Student: The target is an RNA-binding S4 domain-containing protein from Micrococcales: MSNDASSPHLSIRDDMIRLGQLLKLASLAEDGVEAKALIDNGLVRVNGEIEERRGRQVHPGDTVSVNGVTLRIVRG

The starting binder is an antibody Fv: VH: EVQLVQSGAEVKKPGASVKVSCKASGYIFTWFMMHWVRQAPGQGLEWIGGIYAKIGYTIYRRKFQGRVTMTADTSTSTVYMELSSLRSEDTAVYYCARFGLQALAYWGQGTLVTVSS VL: DVQVTQSPSSLSASVGDRVTITCRSSQSLLESNGLSFLSWYLHKPGKAPQLLIYEVSNRASGVPDRFSGSGSGTDFTLTISSLQPEDFATYYCMQLHDNILTFGQGTKVEIK

Co-folded model of the target and the binder:
Amino acid sequence: MSNDASSPHLSIRDDMIRLGQLLKLASLAEDGVEAKALIDNGLVRVNGEIEERRGRQVHPGDTVSVNGVTLRIVRG
Amino acid sequence: EVQLVQSGAEVKKPGASVKVSCKASGYIFTWFMMHWVRQAPGQGLEWIGGIYAKIGYTIYRRKFQGRVTMTADTSTSTVYMELSSLRSEDTAVYYCARFGLQALAYWGQGTLVTVSS
Amino acid sequence: DVQVTQSPSSLSASVGDRVTITCRSSQSLLESNGLSFLSWYLHKPGKAPQLLIYEVSNRASGVPDRFSGSGSGTDFTLTISSLQPEDFATYYCMQLHDNILTFGQGTKVEIK
């Protein structure tokens, strides 16, 4: 019954996914326009650092945060 | 401008439940996590949990797991916190606070919940 | 399970004094990138808490220059360089790690 303190995981099928696609895959953005807006507004971090590139490559083991929600990326 | 407006004060008996609302405006509601923090008389600030409405993600402090439920209605930009099986030690001011700057940047006005026989 | 401890629990000071409050985490707060997500709040009775400092040392919008933050790892400090009448309040640090928020116990700053 205890809450697990672990961040939620997002499984990807390949060894890499681009950040804009990841935000859509996680349902954190509805489409590419929203994904771009989140990134351009400085609301997205990769491994704790603000990321400004929609094409940033994200790998299993990385973390991605959107304004207070941190996801851990894992290989499915 | 960001505003968080909470529902009014509540008086409850032990064993009851309370549901506090927090209506948000001035920002894109689904872009930010909302947290709940309380302060009992003579005590410090205590984090209860948070909700990220866009994906329905919730996380609760372990001591509240099983007694707290957070929900959101994106059509009204409102977050709810329900605390059940109330005890006298749950008497506190309850705040909603919106995430920002890797911190709690914006706060509601607080809702006093009094639990007494 | 990170624990965050402030010291002192309370202090008495006069207008114009330099005030230092410390916050210690039971575990290092450094992210893999060297950043720490520690913030400081001011709280007065009957009012909502107010964010003062975020990410250790950045002042929130509208916060006077007399407030500063420093530290790294497990040890963090809030400094008020010259205490003003409106600064008598309770101060809290808070750390963010893995979606979990942990407040310190608070430091009450009272007029001497």
């Amino acid at each position: 019954m205890s809450n697990d303190a672990s961040s939620p995981h997002l499984s990807i099928r390949d060894d890499m996914i681009r950040l804009g696609q990841l935000l859509k895959l996680a349902s954190l953005a509805e489409d590419g326009v929203e994904a771009k807006a989140l990134i351009d507004n400085g609301l997205v971090r990769v491994n704790g650092e603000i990321e400004e590139r929609r094409g940033r490559q994200v790998h299993p083991g990385d973390t991605v945060s959107v304004n207070g929600v941190t996801l851990r990326i894992v290989r499915g | 401008e960001v505003q968080l407006v909470q529902s009014g004060a509540e008086v409850k008996k032990p064993g009851a439940s309370v549901k506090v609302s927090c209506k948000a405006s001035g920002y894109i509601f689904t872009w930010f996590m909302m947290h709940w923090v309380r302060q009992a008389p003579g005590q410090g600030l205590e984090w209860i949990g948070g909700i990220y409405a866009k994906i329905g993600y919730t996380i609760y402090r372990r001591k509240f797991q099983g007694r707290v439920t957070m929900t959101a209605d994106t059509s009204t930009s409102t977050v709810y916190m329900e605390l059940s099986s109330l005890r006298s030690e749950d008497t506190a001011v309850y705040y909603c606070a919106r995430f920002g700057l890797q911190a709690l940047a914006y706060w509601g006005q607080g809702t006093l919940v009094t639990v007494s026989s | 399970d990170v624990q965050v401890t402030q010291s002192p629990s309370s202090l008495s000071a006069s207008v114009g004094d330099r005030v230092t409050i410390t916050c210690r985490s039971s575990q290092s707060l450094l992210e893999s990138n060297g950043l720490s997500f520690l913030s400081w709040y001011l709280h007065k009775p009957g009012k909502a808490p107010q964010l003062l400092i975020y990410e250790v040392s950045n002042r929130a919008s509208g916060v006077p220059d007399r407030f500063s933050g420093s530290g790294s790892g497990t040890d963090f400090t809030l400094t008020i360089s010259s205490l003003q009448p409106e600064d008598f309040a309770t101060y809290y640090c808070m750390q963010l790690h893995d979606n979990i928020l942990t407040f310190g116990q608070g430091t009450k700053v009272e007029i001497k």

Where do they meet?

Tutor: VH covers the target's helical residues Glu34, Ala37 and Leu38, plus patches around Leu28, Leu43 and Asn67 to Val69. VL reaches Arg45 to Glu49, Thr70 and Arg72. Numbering is sequential along each chain; binder residues carry VH or VL, and unlabelled residues are the target's. All structures here are modelled, so every effect on binding is a prediction rather than a measurement.

Student: VL Leu35 grazes Arg45 and Gly48, while VL Asn99 hydrogen-bonds to Thr70's backbone. Is binding preserved, improved or reduced following VL p.Leu35Phe and VL p.Asn99Arg?

Tutor: Greatly reduced, in the prediction. No reliable pose emerges, so contacts cannot show which edit is responsible.

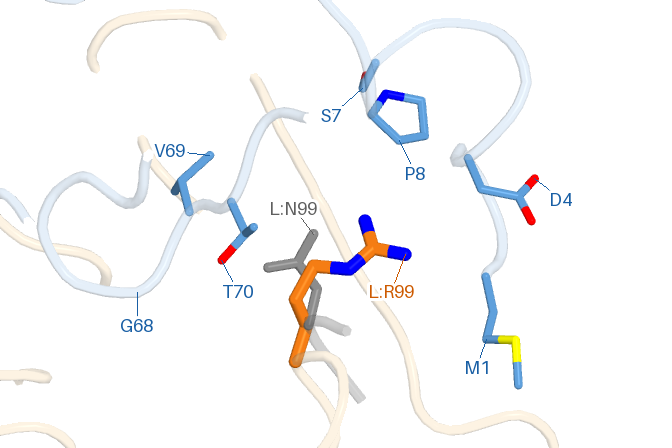
VL p.Asn99Arg near Val69 and Thr70, with the old side chain gray, the new one orange and target residues blue. Throughout, dashed lines are the polar contacts of just the one model drawn; the text counts only contacts that most of the models share.

Student: VH Ile59 has no steady contact, and VL Phe37 rests on Gly48. Tell me whether VH p.Ile59Val with VL p.Phe37Arg affects binding.

Tutor: It seems to: predicted binding weakens. VH Val59 stays unengaged, VL Arg37 only brushes Thr70, and hydrogen bonds rearrange elsewhere. Losing a flat ring against glycine may matter, though neither edit is isolated.

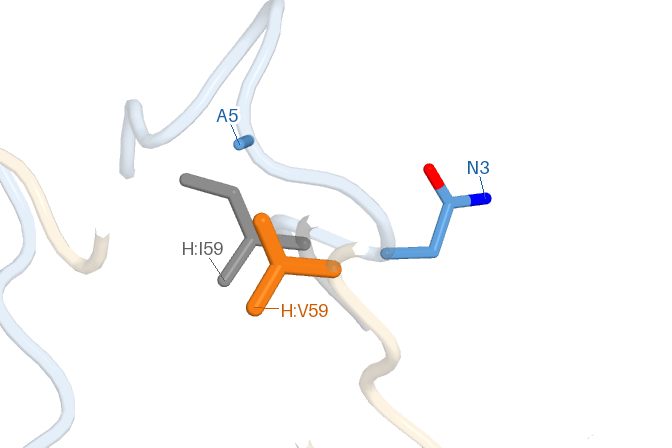
VH p.Ile59Val with target Asn3 and Ala5.

Student: VH Phe32 lies against Leu43 and Asn67; VL Glu55 forms a salt bridge with Arg45. Is VH p.Phe32Ile plus VL p.Glu55Met a gain-of-affinity pair?

Tutor: No, predicted affinity falls sharply, and the model finds no convincing placement. Removing either the ring or the charge could be responsible.

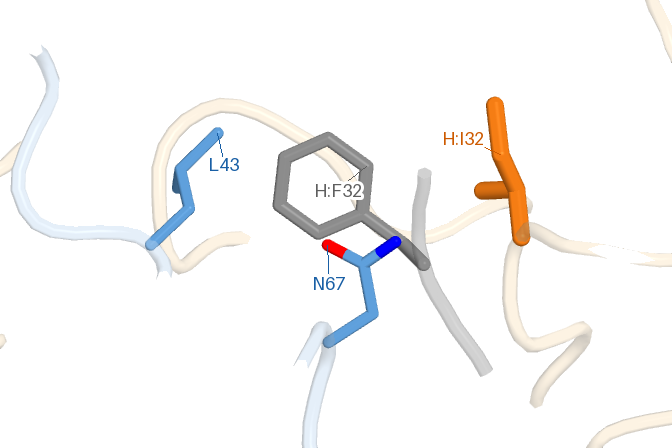
VH p.Phe32Ile with target Leu43 and Asn67.

Student: VH Trp31 hydrogen-bonds to Glu34 and covers Ala37, Leu38 and Leu43. Following VH p.Trp31Lys, how does the binder compare with the working design?

Tutor: It is predicted to bind far worse, without a dependable pose. Lysine could complement Glu34, but probably cannot replace a broad ring over that hydrophobic patch.

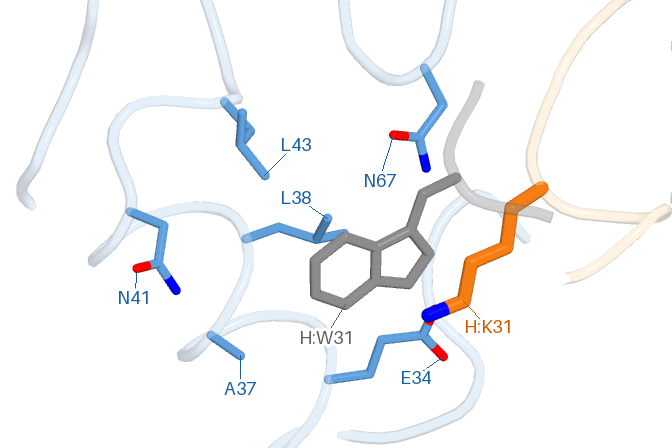
VH p.Trp31Lys with target Glu34, Ala37, Leu38 and Leu43.

Student: VH Tyr57 touches Pro8 and Val69; VL Ile100 has no steady partner. Do VH p.Tyr57Phe and VL p.Ile100Ser make a weaker binder?

Tutor: Not weaker, just about equivalent in the model, so neither is kept. VH Phe57 retains Pro8, VL Ser100 grazes Ala5, and VH Met33 gains a backbone hydrogen bond with Asn67. The tyrosine hydroxyl looks dispensable here.

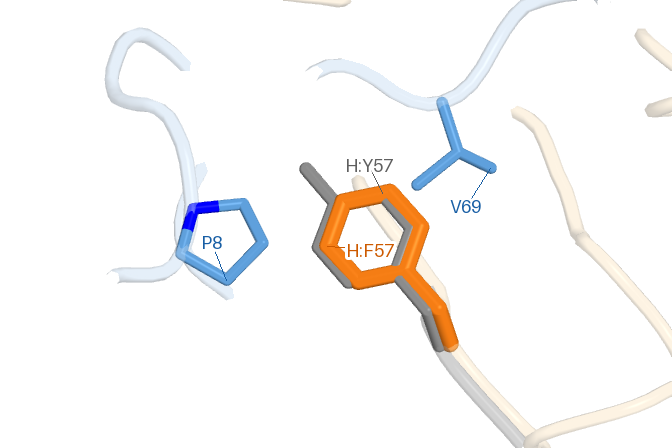
VH p.Tyr57Phe with target Pro8 and Val69.

Student: Returning to VH Trp31, on Glu34 and the hydrophobic patch, is binding enhanced by VH p.Trp31His?

Tutor: No, predicted binding is greatly diminished, again with no trustworthy pose. Histidine is aromatic and can donate a hydrogen bond, so tryptophan's larger nonpolar surface probably matters.

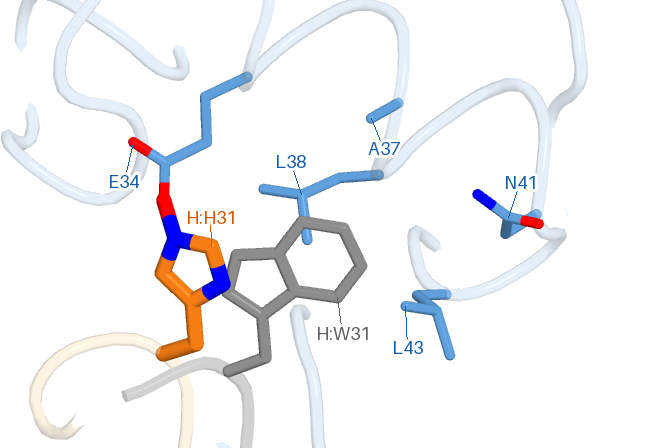
VH p.Trp31His with target Glu34, Leu38 and Leu43.

Student: VH Phe32 contacts Leu43 and Asn67. Is binding preserved, improved or reduced by VH p.Phe32His alone?

Tutor: Reduced, the model suggests. Histidine keeps both contacts and adds a hydrogen bond to Asn67. That bond apparently cannot compensate for a smaller, more polar ring beside Leu43.

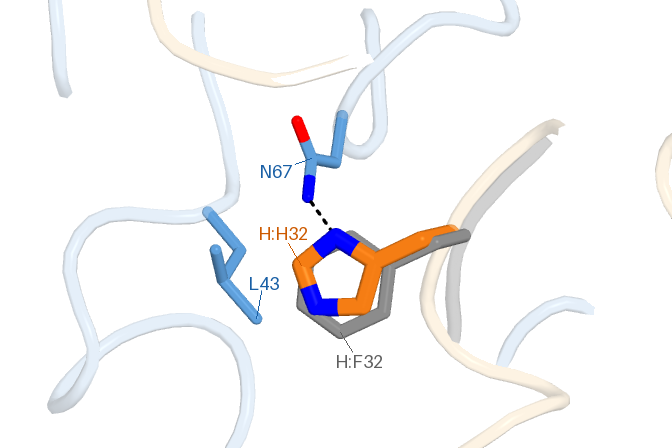
VH p.Phe32His with target Leu43 and Asn67.

Student: VL Phe37 sits on Gly48, and VL Asn99 bonds to Thr70's backbone. Do VL p.Phe37Asp and VL p.Asn99Phe affect binding?

Tutor: They seem to: computed binding weakens severely, leaving the pose uncertain. Aspartate lacks the ring and phenylalanine lacks the hydrogen-bonding amide; either loss might explain it.

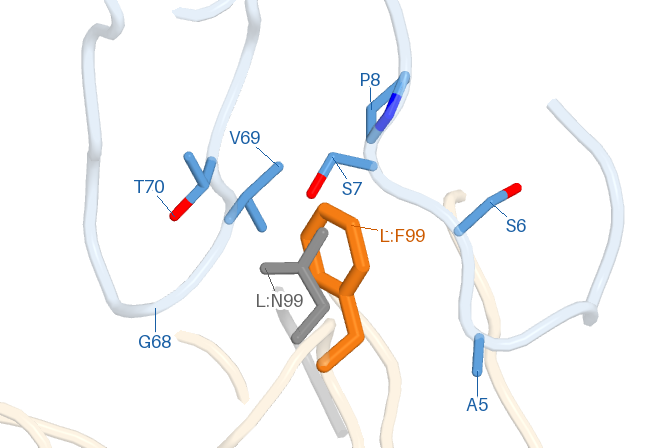
VL p.Asn99Phe with target Ser6, Val69 and Thr70.

Student: VH Met33 presses against Gly68 and Val69. Is VH p.Met33Ser a gain-of-affinity substitution?

Tutor: Yes, predicted affinity improves, and this becomes the working design. Serine only brushes Asn67, but the pose shifts and VH Tyr57 reaches Asn3. A smaller side chain may let the target's loop settle more comfortably.

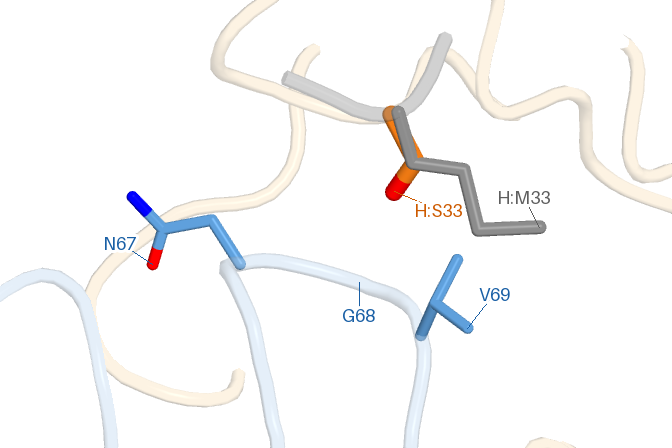
VH p.Met33Ser with target Asn67, Gly68 and Val69.

Student: VH Tyr57 now meets Asn3 and Val69, while VL Asn33 skims Asn47 to Glu49. Following VH p.Tyr57Trp and VL p.Asn33Lys, how does the binder compare?

Tutor: It is predicted to bind better than the working design, and both edits carry forward. VH Trp57 lies against Pro8 and Val69, VL Lys33 against Glu49, and VL Ser32 gains Asn47. The broader ring or the complementary charge could help, although no salt bridge to Glu49 appears.

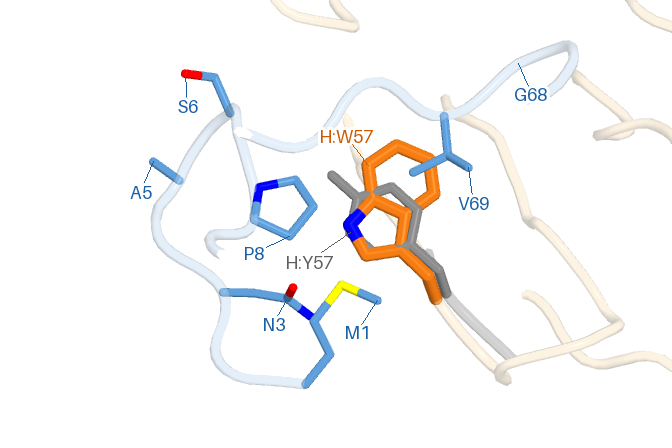
VH p.Tyr57Trp with target Asn3, Pro8 and Val69.

Student: VH Trp57 covers Pro8 and Val69; VL Asn99 now bonds to the backbones of Ser6 and Thr70. Might VH p.Trp57Met with VL p.Asn99Gln make a weaker binder?

Tutor: Yes, weaker by prediction. VH Met57 keeps both partners; VL Gln99 keeps Thr70 and adds Val69, but lacks the Ser6 bond. Contacts with Leu28, Asn47 and Gly68 are lost elsewhere, suggesting that the pair loosens the wider fit.

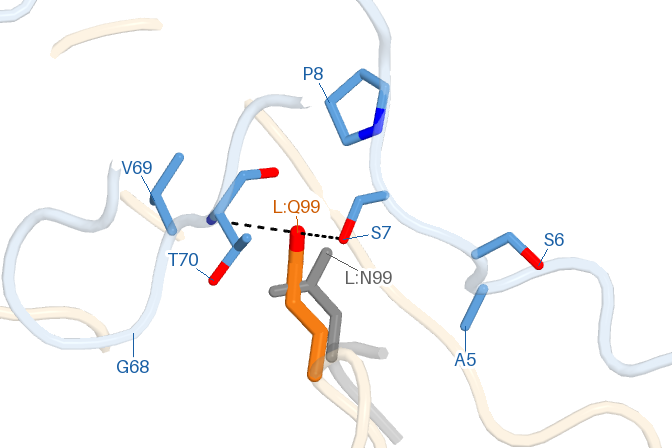
VL p.Asn99Gln with target Ser6, Val69 and Thr70.

Student: VH Tyr52 touches Leu28 and Val69, and VL Asp98 forms a salt bridge with Arg72. Is binding enhanced by VH p.Tyr52Leu with VL p.Asp98Gly?

Tutor: Yes, enhanced in the model, so both join the working design. VH Leu52 keeps only Val69, and VL Gly98 makes no steady contact. The contacts don't explain the gain, but that salt bridge appears expendable.

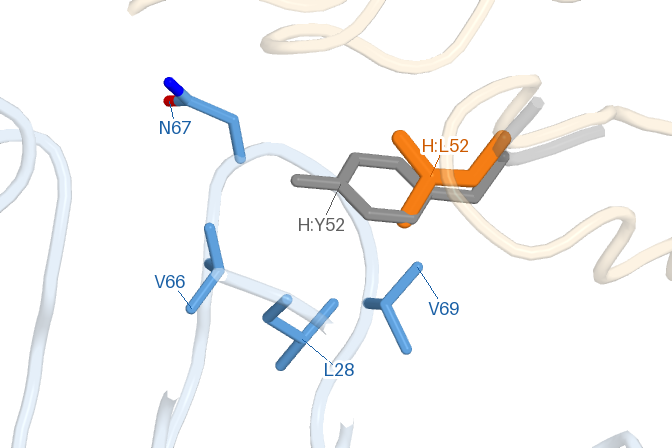
VH p.Tyr52Leu with target Leu28 and Val69.

Student: VH Phe32 meets Leu43 and Asn67; VH Trp57 rests on Val69. Is binding preserved, improved or reduced following VH p.Phe32Thr and VH p.Trp57Ile?

Tutor: Heavily reduced, by prediction, with no credible pose. Both rings give way to smaller, branched side chains that may fill the interface poorly, but their effects cannot be separated.

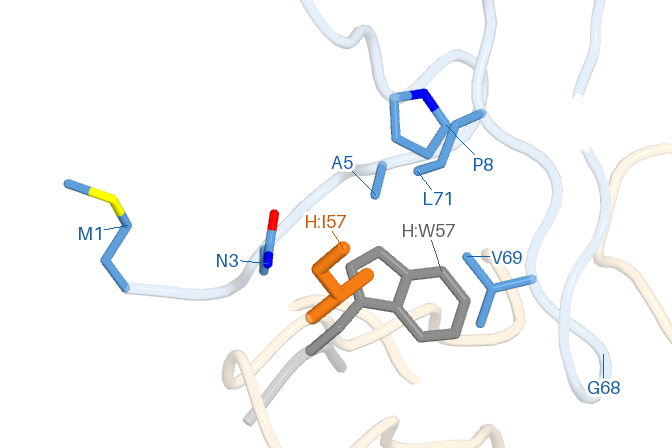
VH p.Trp57Ile with target Pro8 and Val69.

Student: VH Phe99 lies over Asn67 and Gly68. Tell me whether VH p.Phe99Gly affects binding.

Tutor: It seems to: modelled binding weakens greatly. Glycine makes no steady contact, VL Phe37 leaves Gly48, and VH Ser33 loses the backbone hydrogen bond it now has with Asn67. The ring probably supports neighbouring contacts as well as its own.

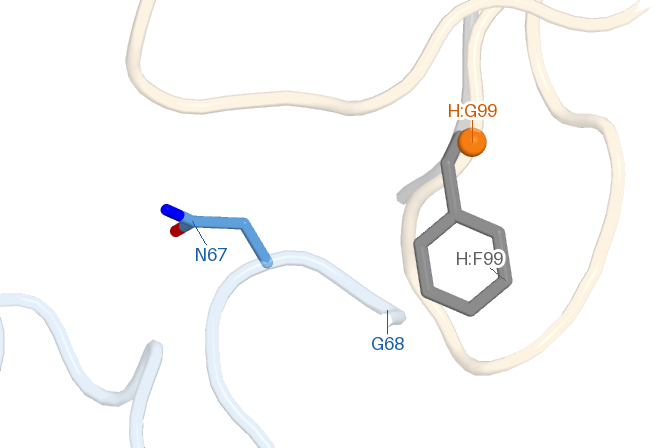
VH p.Phe99Gly with target Asn67 and Gly68.

Student: VH Leu52 touches Val69. Is VH p.Leu52Phe a gain-of-affinity substitution?

Tutor: No, predicted affinity is about unchanged, so leucine stays. Phenylalanine reaches Leu28 and Val66 as well as Val69. Either hydrophobic residue seems adequate, and extra contacts need not bring a benefit.

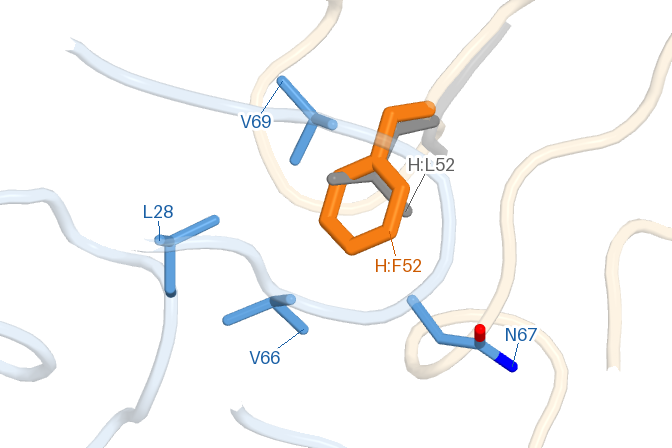
VH p.Leu52Phe with target Leu28, Val66 and Val69.

Student: VH Lys54 lies along Leu28 and forms salt bridges with Glu30 and Glu34. Following VH p.Lys54Asn, how does the binder compare with the working design?

Tutor: It is expected to bind far worse. Asparagine merely grazes Ser27 and Leu28, presumably lacking both the reach and the charge to engage the glutamates.

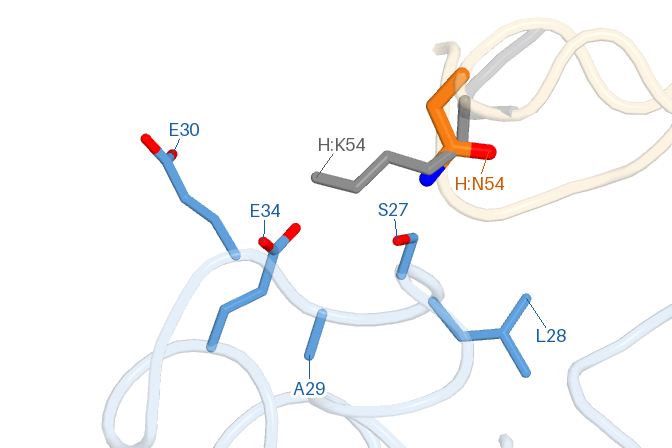
VH p.Lys54Asn with target Leu28, Glu30 and Glu34.

Student: VH Ser33 hydrogen-bonds to Asn67's backbone through its own backbone and its hydroxyl. Would VH p.Ser33Leu make a weaker binder?

Tutor: Yes, weaker in the prediction. Leucine trades those bonds for contact with Gly68 and Val69, the residues methionine touched. Both bulkier side chains plausibly hold the two backbones apart.

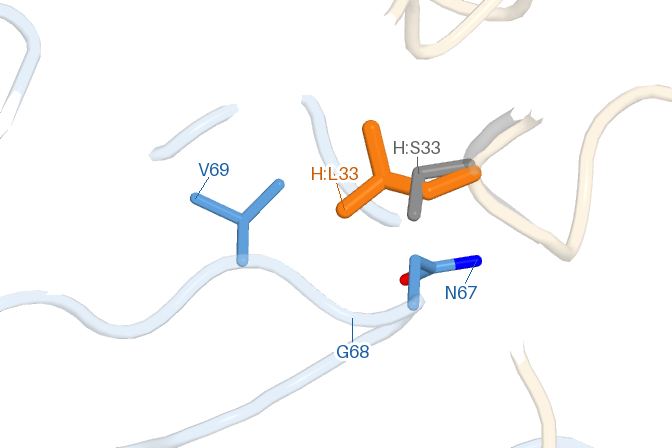
VH p.Ser33Leu with target Asn67, Gly68 and Val69.

Student: VH Phe32 still contacts Leu43 and Asn67, while VL Gly98 has no steady partner. Is binding enhanced by VH p.Phe32Ser with VL p.Gly98Ser?

Tutor: No, computed binding is greatly diminished. VH Ser32 hydrogen-bonds to Asn67 but loses Leu43, and VL Ser98 brushes Ser7. The missing ring is the likelier cause, given the other VH Phe32 replacements, though this pair doesn't isolate it.

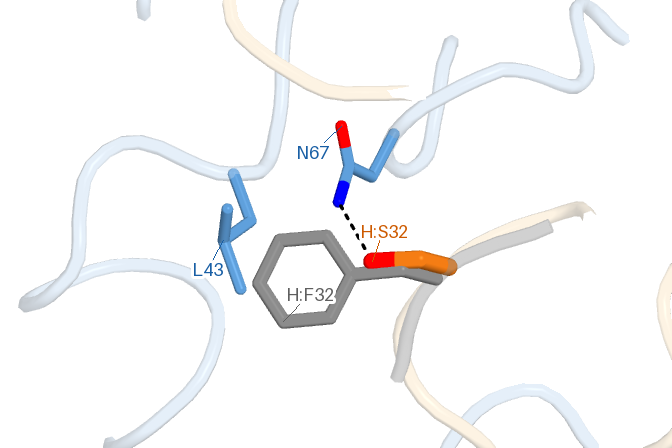
VH p.Phe32Ser with target Leu43 and Asn67.

Student: Which design ranks best overall?

Tutor: The one carrying VH p.Met33Ser, VH p.Tyr52Leu, VH p.Tyr57Trp, VL p.Asn33Lys and VL p.Asp98Gly. It is predicted to bind far better than the start, with a confidently modelled interface.

Its sequence is: VH: EVQLVQSGAEVKKPGASVKVSCKASGYIFTWFSMHWVRQAPGQGLEWIGGILAKIGWTIYRRKFQGRVTMTADTSTSTVYMELSSLRSEDTAVYYCARFGLQALAYWGQGTLVTVSS VL: DVQVTQSPSSLSASVGDRVTITCRSSQSLLESKGLSFLSWYLHKPGKAPQLLIYEVSNRASGVPDRFSGSGSGTDFTLTISSLQPEDFATYYCMQLHGNILTFGQGTKVEIK

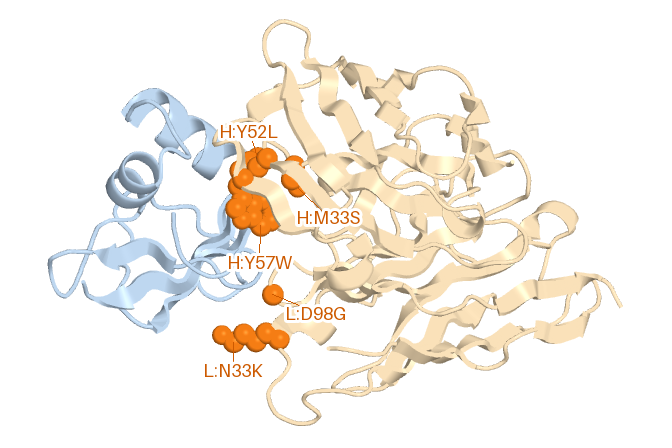
The final complex, with the target pale blue, the binder pale orange and side chains that differ from the start as orange spheres.

Student: So what does this target want from a binder?

Tutor: The predictions favor an aromatic core: VH Trp31 on the helix and Leu43, VH Phe32 against Leu43 and Asn67, and VH Phe99 over Asn67 and Gly68. They also favor a long, positive VH Lys54 beside Glu30 and Glu34, and a small VH Ser33 that can bond to Asn67's backbone. Near Val69, VH position 52 accepts leucine or phenylalanine.

Paired edits give less certain support for an aromatic residue at VH position 57, VL Phe37 on Gly48, VL Lys33 near Glu49, VL Glu55 opposite Arg45, and VL Asn99 at Thr70's backbone.

The models argue against shrinking the core rings, even in exchange for a hydrogen bond, putting a short, neutral residue at VH position 54, or adding bulk at VH position 33.